# Antibody variants against a Pseudomonas DUF2790 protein

The antibody Fv studied here covers two main patches of its target, a DUF2790 domain-containing protein from Pseudomonas: strands and loops near the N-terminus, and a helix and acidic loop near the C-terminus. All structures and outcomes are computed predictions, untested by experiment.

Target sequence: MALALDVIYKNVKVTGAYVTVAVATLGADKAEMTFSVQTCAQANGDPLTYVYYTTRYDMDGENPFKQAYEYLKTLPEFEGATDC

Starting design: VH: QVQLVESGGGVVRPGRSLRLSCAASGFTFSVHYMNWVRQAPGKGLEWVAYINPFSNTIYYRDSVKGRFTISRDDSKNTLYLQMNSLRTEDTAVYYCARVYYDEIGPFNTNRALDVWGLGTTVTVSS VL: DIVMTQSPLSLSVTPGEPASISCRSSQSLLDKYGNTYLDWYLQKPGHSPQLLIYLVSNRASGVPDRFSGSGSGTEYTLKISRVEAEDVGVYYCMQVSIGSITFGQGTKLEIK

Co-folded model of the target and the binder:
């Protein structure tokens, strides 16, 4: 489970970057989750970067990774991302 | 020196077409999102369209959809706006504007318009 | 689309005194990760617009520290601690969301 996204990394265009949620951690009250997002130039490549995000977690919703990917697609910086 | 220079404005009758160009210099044009913003005489700023560095994410304001086409040629450092089926309400000064790019990360988390051109005037009248 | 409403639409200020311009959005601009794409621009008479503030509160390069931005949710404010003659012009807020970029209607600042 991943997203495909065209990104600019240090002034270089990277087409079809492979974006994955690597770690998801639930808060004690299970109302929030924090997760890391890795960006690689290709699947199974070394990470270019990774960034942490925090979002509301719905205990009655999909699994944490599914919720994380859906949250990412609502952010302007992930505009144009597609499931892959 | 970072610079944007618009051209191609003019006076035309309704229903005609114009093509605007925006020549960029002094920076790496190919990595920037680019915008067109317009300002009717005596009025405020109005966003028209934007295009990402890959030309595969493009948005228009609703009132120009289907009539205007934003494009870019990175080999010429030039942004374009093809304006078809012009209407009197399209009369404005048209600005080319660059989105800030931060070299630190793979994502541009800033969408600010940090460099603007001088504008080119489009007048649509009968 | 998200409507941005500025107030006041016109402001006349004695030099050296503070000024405050507000911008209200028709829906919350909060990003859960803390990024709110709300900018402020100044258009001086006869000139193109220029960036003043980005991401609510960050001053653009070369902008004096008498300019500050604040706000969250639906309410945003640009403050000028001491107005100078060079601050004359029209101030615009702008929001960015996916597929939606909208300006406020502008606030004209004049010197008394």
């Amino acid at each position: 489970m991943a997203l495909a996204l065209d990104v600019i990394y240090k002034n270089v265009k990277v087409t079809g970057a492979y974006v994955t949620v690597a770690v998801a951690t639930l808060g004690a009250d299970k109302a929030e989750m924090t997760f890391s997002v890795q960006t690689c130039a290709q699947a199974n490549g070394d990470p270019l970067t990774y960034v942490y995000y925090t979002t509301r977690y719905d205990m009655d919703g999909e699994n944490p990774f599914k919720q994380a990917y859906e949250y990412l697609k609502t952010l302007p910086e992930f505009e144009g991302a597609t499931d892959c | 020196q970072v610079q944007l220079v618009e051209s191609g404005g003019g006076v035309v009758r309704p229903g005609r077409s114009l093509r605007l160009s925006c020549a960029a210099s002094g920076f790496t044009f190919s990595v920037h999102y680019m915008n067109w913003v317009r300002q009717a005489p005596g009025k405020g700023l109005e966003w028209v369209a934007y295009i990402n560095p890959f030309s595969n994410t493009i948005y228009y304001r609703d009132s120009v959809k289907g009539r205007f086409t934003i494009s870019r040629d990175d080999s010429k450092n030039t942004l374009y706006l093809q304006m078809n089926s012009l209407r009197t309400e399209d009369t404005a000064v048209y600005y080319c504007a660059r989105v800030y790019y931060d070299e630190i990360g793979p994502f541009n988390t800033n969408r600010a318009l940090d460099v603007w051109g001088l504008g080119t005037t489009v007048t649509v009248s009968s | 689309d998200i409507v941005m409403t500025q107030s006041p639409l016109s402001l006349s200020v004695t030099p050296g005194e503070p000024a405050s311009i507000s911008c209200r959005s028709s829906q919350s601009l909060l990003d859960k990760y803390g990024n709110t794409y709300l900018d402020w621009y100044l258009q001086k008479p006869g000139h193109s617009p220029q960036l003043l503030i980005y991401l609510v509160s960050n001053r653009a390069s070369g902008v004096p520290d008498r300019f500050s931005g604040s706000g969250s949710g639906t309410e945003y404010t640009l403050k000028i601690s001491r107005v100078e003659a060079e601050d004359v012009g029209v101030y615009y807020c702008m929001q960015v969301s996916i597929g939606s970029i909208t300006f406020g209607q502008g606030t004209k600042l004049e010197i008394k």

Numbering is sequential along each chain. The starting design is initially the best design so far.

## 1. Heavy-chain V31D + F54V

Heavy-chain V31 (CDR-H1) touches target I8 and N11, while heavy-chain F54 (CDR-H2) lies against target D6, V7, I8, K13 and T15. Does binding rise after V31D + F54V?

No, predicted binding falls, and the antibody cannot be placed reliably. Either the new charge or the lost ring could spoil packing around target I8.

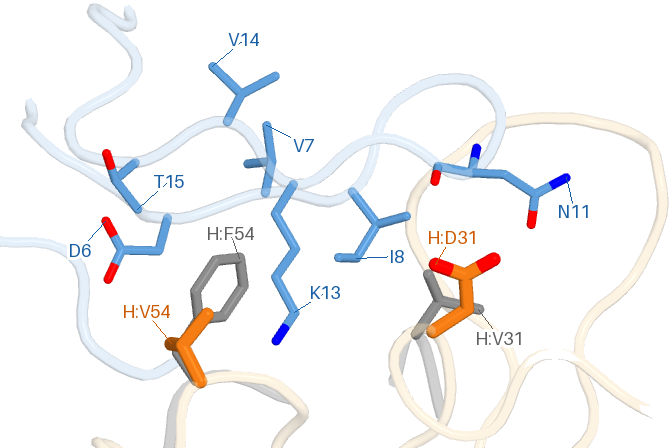
Heavy-chain V31D + F54V laid onto the earlier pose near target I8, N11 and K13, with old side chains gray, new ones orange and target residues blue. Here and below, any dashes link polar atoms that lie close in one sampled model; only those that persist from model to model count as bonds in the text.

## 2. Heavy-chain F54I

Heavy-chain F54 covers the target's nonpolar strand residues V7 and I8. Should we expect F54I to leave binding intact, or change it?

The prediction is a change for the worse, with no dependable pose. Isoleucine is also hydrophobic, so the ring's size or flatness probably matters.

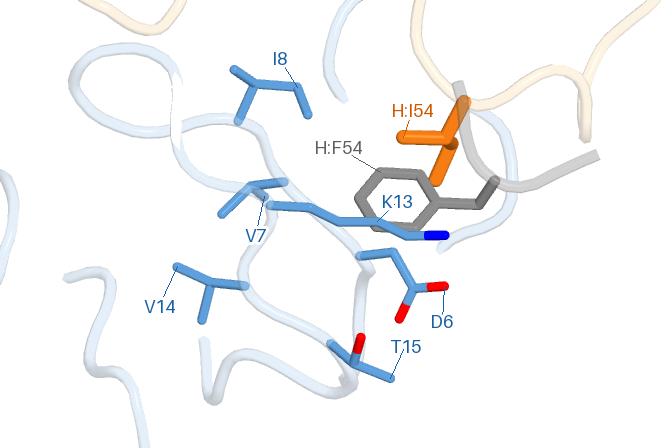
Heavy-chain F54I beside target V7, I8 and K13.

## 3. Heavy-chain F54R + light-chain Y37L

Heavy-chain F54 meets the N-terminal strands, while light-chain Y37 (CDR-L1) touches target P76 and hydrogen-bonds to E77. If F54R + Y37L were made, would binding suffer?

Yes, it is predicted to suffer. The new contacts are uncertain. Each patch loses an aromatic partner, and either loss could be responsible.

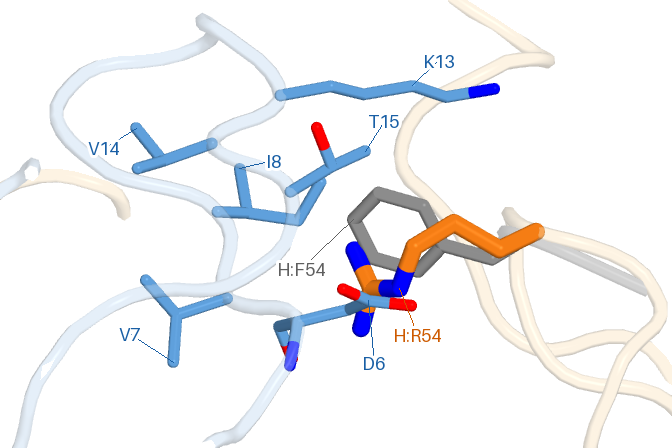
Heavy-chain F54R laid onto the earlier pose near target V7, I8 and K13.

## 4. Heavy-chain F54V + light-chain D31H

Heavy-chain F54 rests on the strands, and light-chain D31 (CDR-L1) hydrogen-bonds to Y71 in the target's helix. Is binding diminished in the F54V + D31H variant?

Yes, modelled binding is diminished. No trustworthy arrangement emerges, and this variant cannot separate the two mutations.

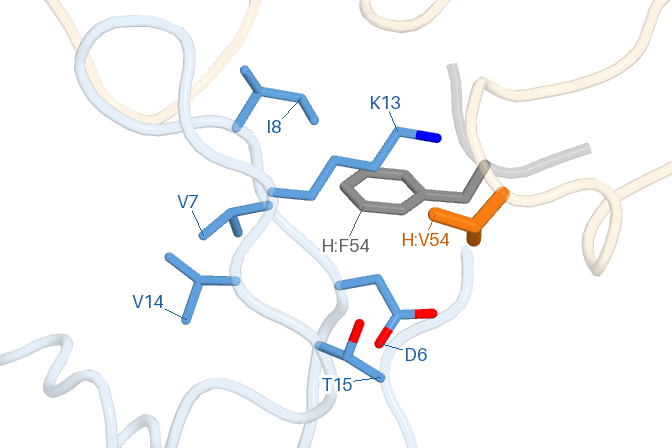
Heavy-chain F54V beside target D6, I8 and T15.

## 5. Heavy-chain E103F + T109V

In CDR-H3, E103 hydrogen-bonds to target N11, and heavy-chain T109 grazes target E77. Does binding rise after E103F + T109V?

No, computed binding falls, and the pose is unresolved. Both mutations put nonpolar groups near polar loop residues, a plausible mismatch.

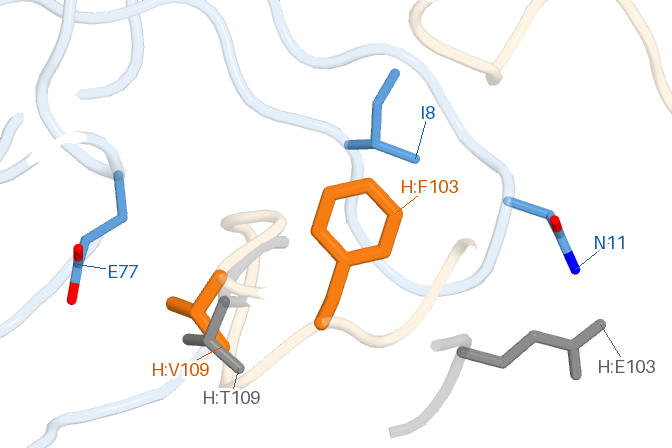
Heavy-chain E103F + T109V laid onto the earlier pose near target I8, N11 and E77.

## 6. Heavy-chain Y101R

Heavy-chain Y101 (CDR-H3) leans on target I8 and N11 and hydrogen-bonds to the latter's backbone. Should Y101R leave binding intact, or change it?

Predicted binding changes for the worse. The complex is too uncertain to read, but flexible, charged arginine probably cannot replace a ring that both packs and positions a hydroxyl.

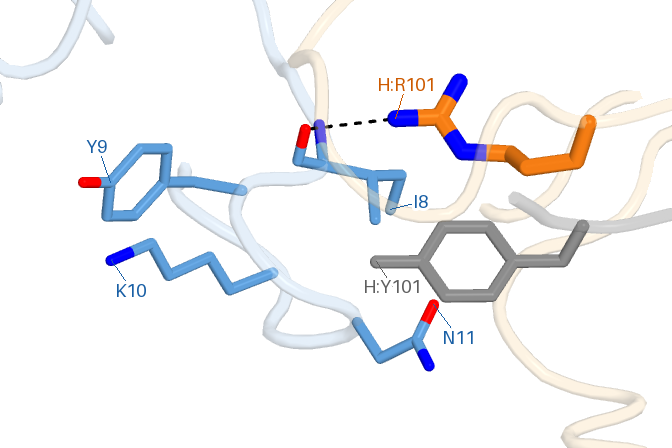
Heavy-chain Y101R beside target I8 through N11.

## 7. Heavy-chain F54V

Heavy-chain F54 spans target I8, K13 and their neighbours. If F54V were made alone, would binding suffer?

Yes, modelled binding suffers, again without a reliable pose. This mutation is therefore harmful by itself, likely because valine covers too little of the strands.

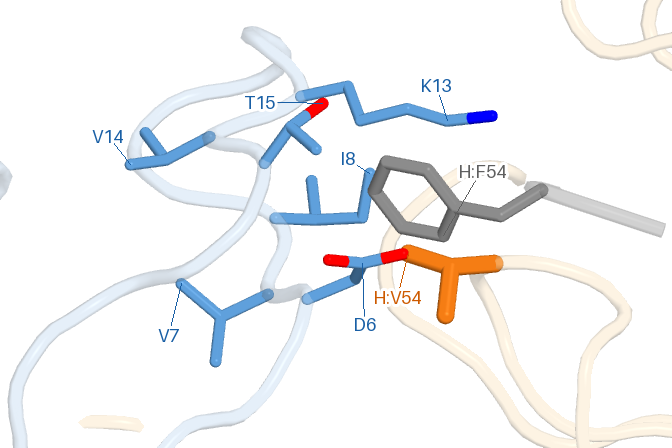
Heavy-chain F54V beside target V7, I8 and K13.

## 8. Light-chain D31P

Light-chain D31 hydrogen-bonds to target Y71. Is binding diminished in the D31P variant?

No, predicted binding is enhanced, and this becomes the best design so far. Proline only brushes target Y71, so its own contacts do not explain the gain. It may stiffen CDR-L1 or remove an unwelcome charge near an acidic surface.

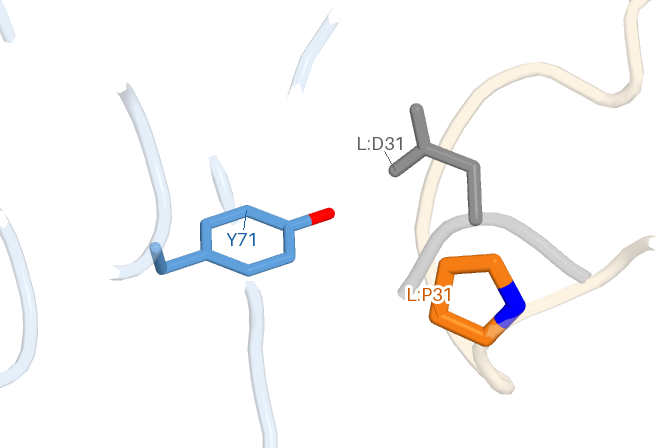
Light-chain D31P beside target Y71, with the old binder laid onto the new pose.

## 9. Heavy-chain R111L

Heavy-chain R111 (CDR-H3) now touches target P76, hydrogen-bonds to its backbone and forms a salt bridge with E79. Does binding rise after R111L?

No, it is predicted to fall. Leucine still touches target P76 but makes neither polar interaction, the likely cause. Heavy-chain F107 also loses contact with target T39.

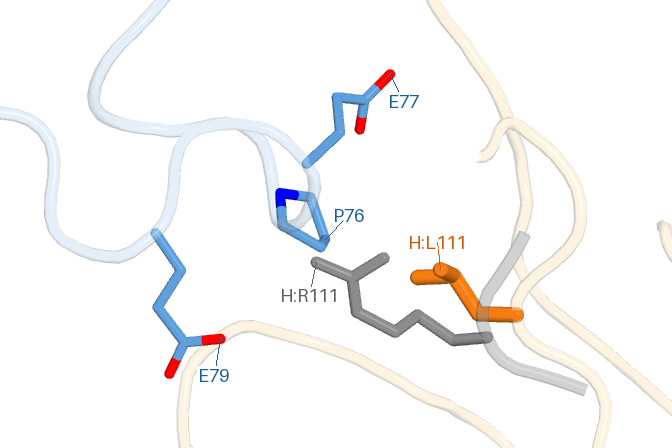
Heavy-chain R111L beside target P76, E77 and E79.

## 10. Heavy-chain Y50V + light-chain Y33F

Heavy-chain Y50 (CDR-H2) touches and hydrogen-bonds to target E79. Light-chain Y33 (CDR-L1) lies against target E32, T54 and T55, hydrogen-bonding to E32. Should we expect Y50V + Y33F to leave binding intact, or change it?

The computed change is for the worse. Valine makes no lasting contact. Phenylalanine keeps the packing and its backbone hydrogen bond to target Y71, but loses the bond to E32. Losing either glutamate interaction could explain the decline.

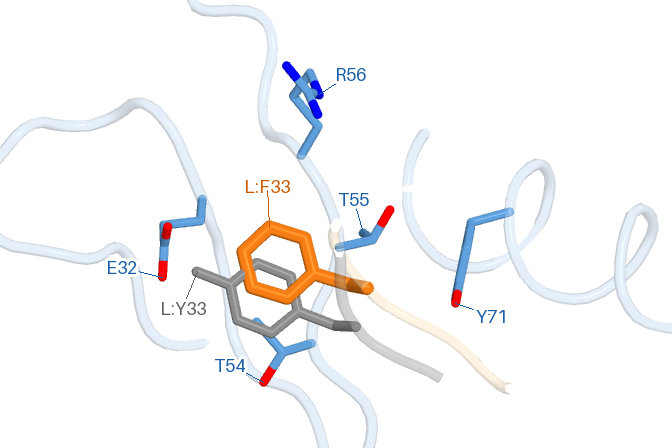
Light-chain Y33F beside target E32, T54, T55 and Y71.

## 11. Heavy-chain E103Y

Heavy-chain E103 hydrogen-bonds to target N11. If E103Y were made, would binding suffer?

Yes, it is expected to suffer. Tyrosine finds no stable partner, although heavy-chain F107 gains contact with target L5. As with phenylalanine earlier, a bulky ring seems a poor substitute for the carboxylate.

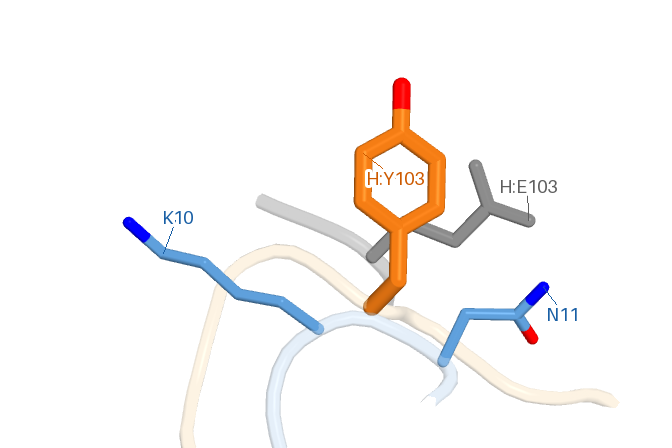
Heavy-chain E103Y beside target K10 and N11.

## 12. Heavy-chain N56Y

Heavy-chain N56 (CDR-H2) hydrogen-bonds to target D6. Is binding diminished in the N56Y variant?

Yes, predicted binding is diminished. Tyrosine also hydrogen-bonds to target D6 and adds packing against it, so the contacts leave this result unexplained.

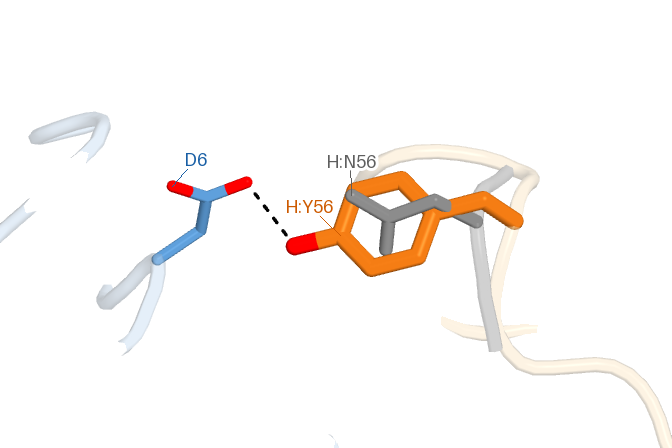
Heavy-chain N56Y beside target D6.

## 13. Heavy-chain F107I + light-chain Y33H

Heavy-chain F107 (CDR-H3) sits against target V7, I8, T39 and T49, while light-chain Y33 engages target E32, T54, T55 and Y71. Does binding rise after F107I + Y33H?

Yes, modelled binding rises, and both mutations are carried forward. Isoleucine trades target I8 for Y9, histidine retains only target T54, and light-chain Y37 gains packing against target E77. The branched side chain may fit these strands better, but neither mutation can be credited alone.

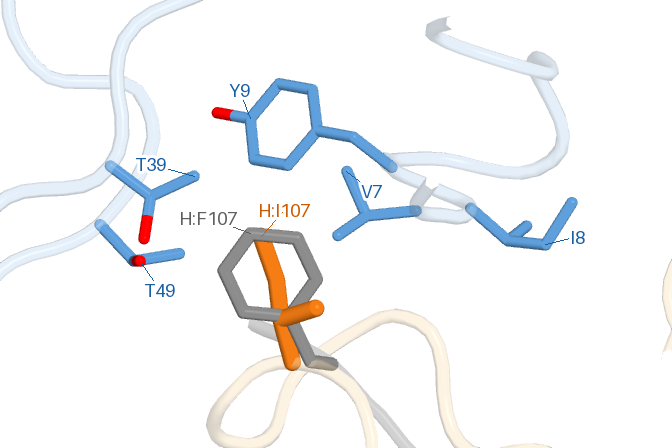
Heavy-chain F107I beside target V7, Y9, T39 and T49.

## 14. Heavy-chain Y59V + light-chain Y37R

Heavy-chain Y59 (CDR-H2) touches target E79, while light-chain Y37 covers target P76 and E77 and hydrogen-bonds to the latter. Should Y59V + Y37R leave binding intact, or change it?

Predicted binding becomes far worse. Valine scarcely reaches target E79, while arginine touches P76 and forms a salt bridge with E77. Heavy-chain I107 loses target V7, Y9 and T49, as heavy-chain P106 picks up the first two and heavy-chain E103 settles against target N11. The salt bridge apparently cannot offset the lost rings and rearranged CDR-H3 contacts.

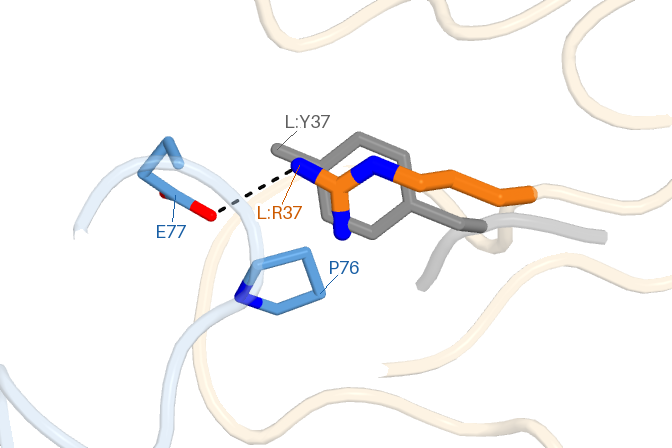
Light-chain Y37R beside target P76 and E77.

## 15. Light-chain Y37T

Light-chain Y37 lies across target P76 and E77. If Y37T were made, would binding suffer?

Yes, computed binding suffers greatly. Threonine holds no persistent contact. Heavy-chain I107 loses target Y9 and T49, and heavy-chain N108 loses its hydrogen bond to the target E77 backbone. New packing of heavy-chain E103 and P106 against target N11 and T49, respectively, does not compensate. The tyrosine probably both grips the acidic loop and supports CDR-H3.

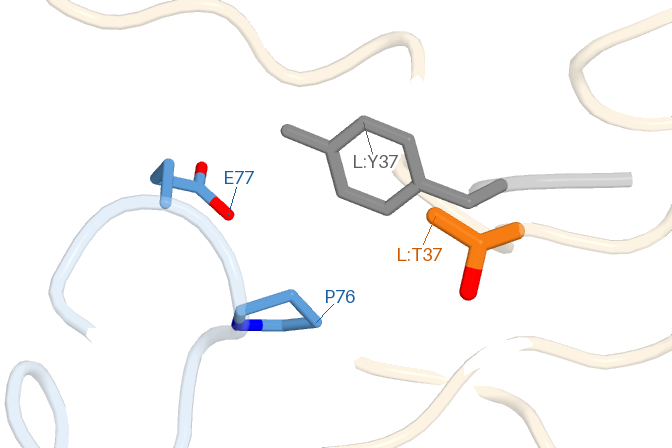
Light-chain Y37T beside target P76 and E77.

## 16. Heavy-chain I104D

Heavy-chain I104 (CDR-H3) has no consistent partner on the target. Is binding diminished in the I104D variant?

No, predicted binding is enhanced, and the mutation is kept. Aspartate forms a salt bridge with K10 in a target loop, and heavy-chain E103 gains packing against target N11. Replacing an idle hydrophobic group with a complementary charge likely explains the gain.

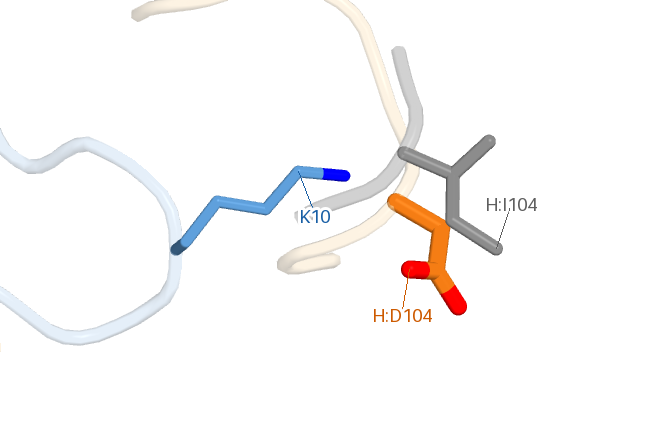
Heavy-chain I104D beside target K10.

## Which design is best overall?

It carries light-chain D31P + Y33H and heavy-chain I104D + F107I. Its predicted binding is far better than the starting design's, and its interface is modelled with moderate confidence.

Final design: VH: QVQLVESGGGVVRPGRSLRLSCAASGFTFSVHYMNWVRQAPGKGLEWVAYINPFSNTIYYRDSVKGRFTISRDDSKNTLYLQMNSLRTEDTAVYYCARVYYDEDGPINTNRALDVWGLGTTVTVSS VL: DIVMTQSPLSLSVTPGEPASISCRSSQSLLPKHGNTYLDWYLQKPGHSPQLLIYLVSNRASGVPDRFSGSGSGTEYTLKISRVEAEDVGVYYCMQVSIGSITFGQGTKLEIK

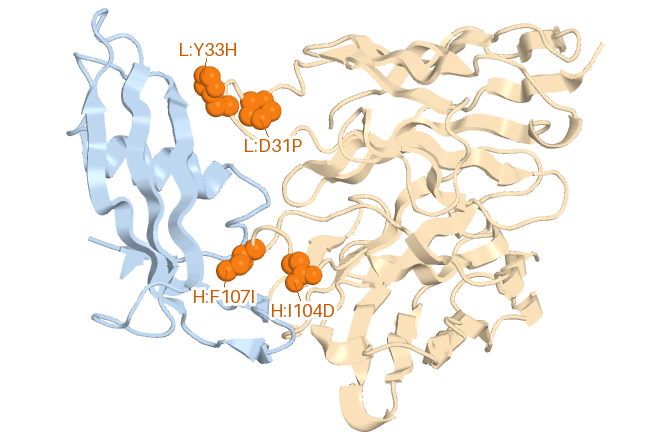
The whole final complex, with the target pale blue, the binder pale orange and side chains that differ from the start as orange spheres.

## What does this target want from a binder?

Over the strands, the predictions favor aromatic rings at heavy-chain 54 and 101, and isoleucine at heavy-chain 107, tested only alongside light-chain H33. Beside them they favor compact, polar heavy-chain N56 against target D6, and acidic heavy-chain E103 and D104 against target N11 and K10.

At the acidic loop, they favor light-chain Y37 and heavy-chain R111, which combine packing with hydrogen bonding. Heavy-chain Y50 and Y59 may help, but were changed only in paired mutations. Near the helix, they prefer proline to aspartate at light-chain 31.

The predictions argue against aliphatic replacements at heavy-chain 54 or 111, arginine at heavy-chain 101, aromatic rings at heavy-chain 56 or 103 and, above all, giving up the tyrosine at light-chain 37.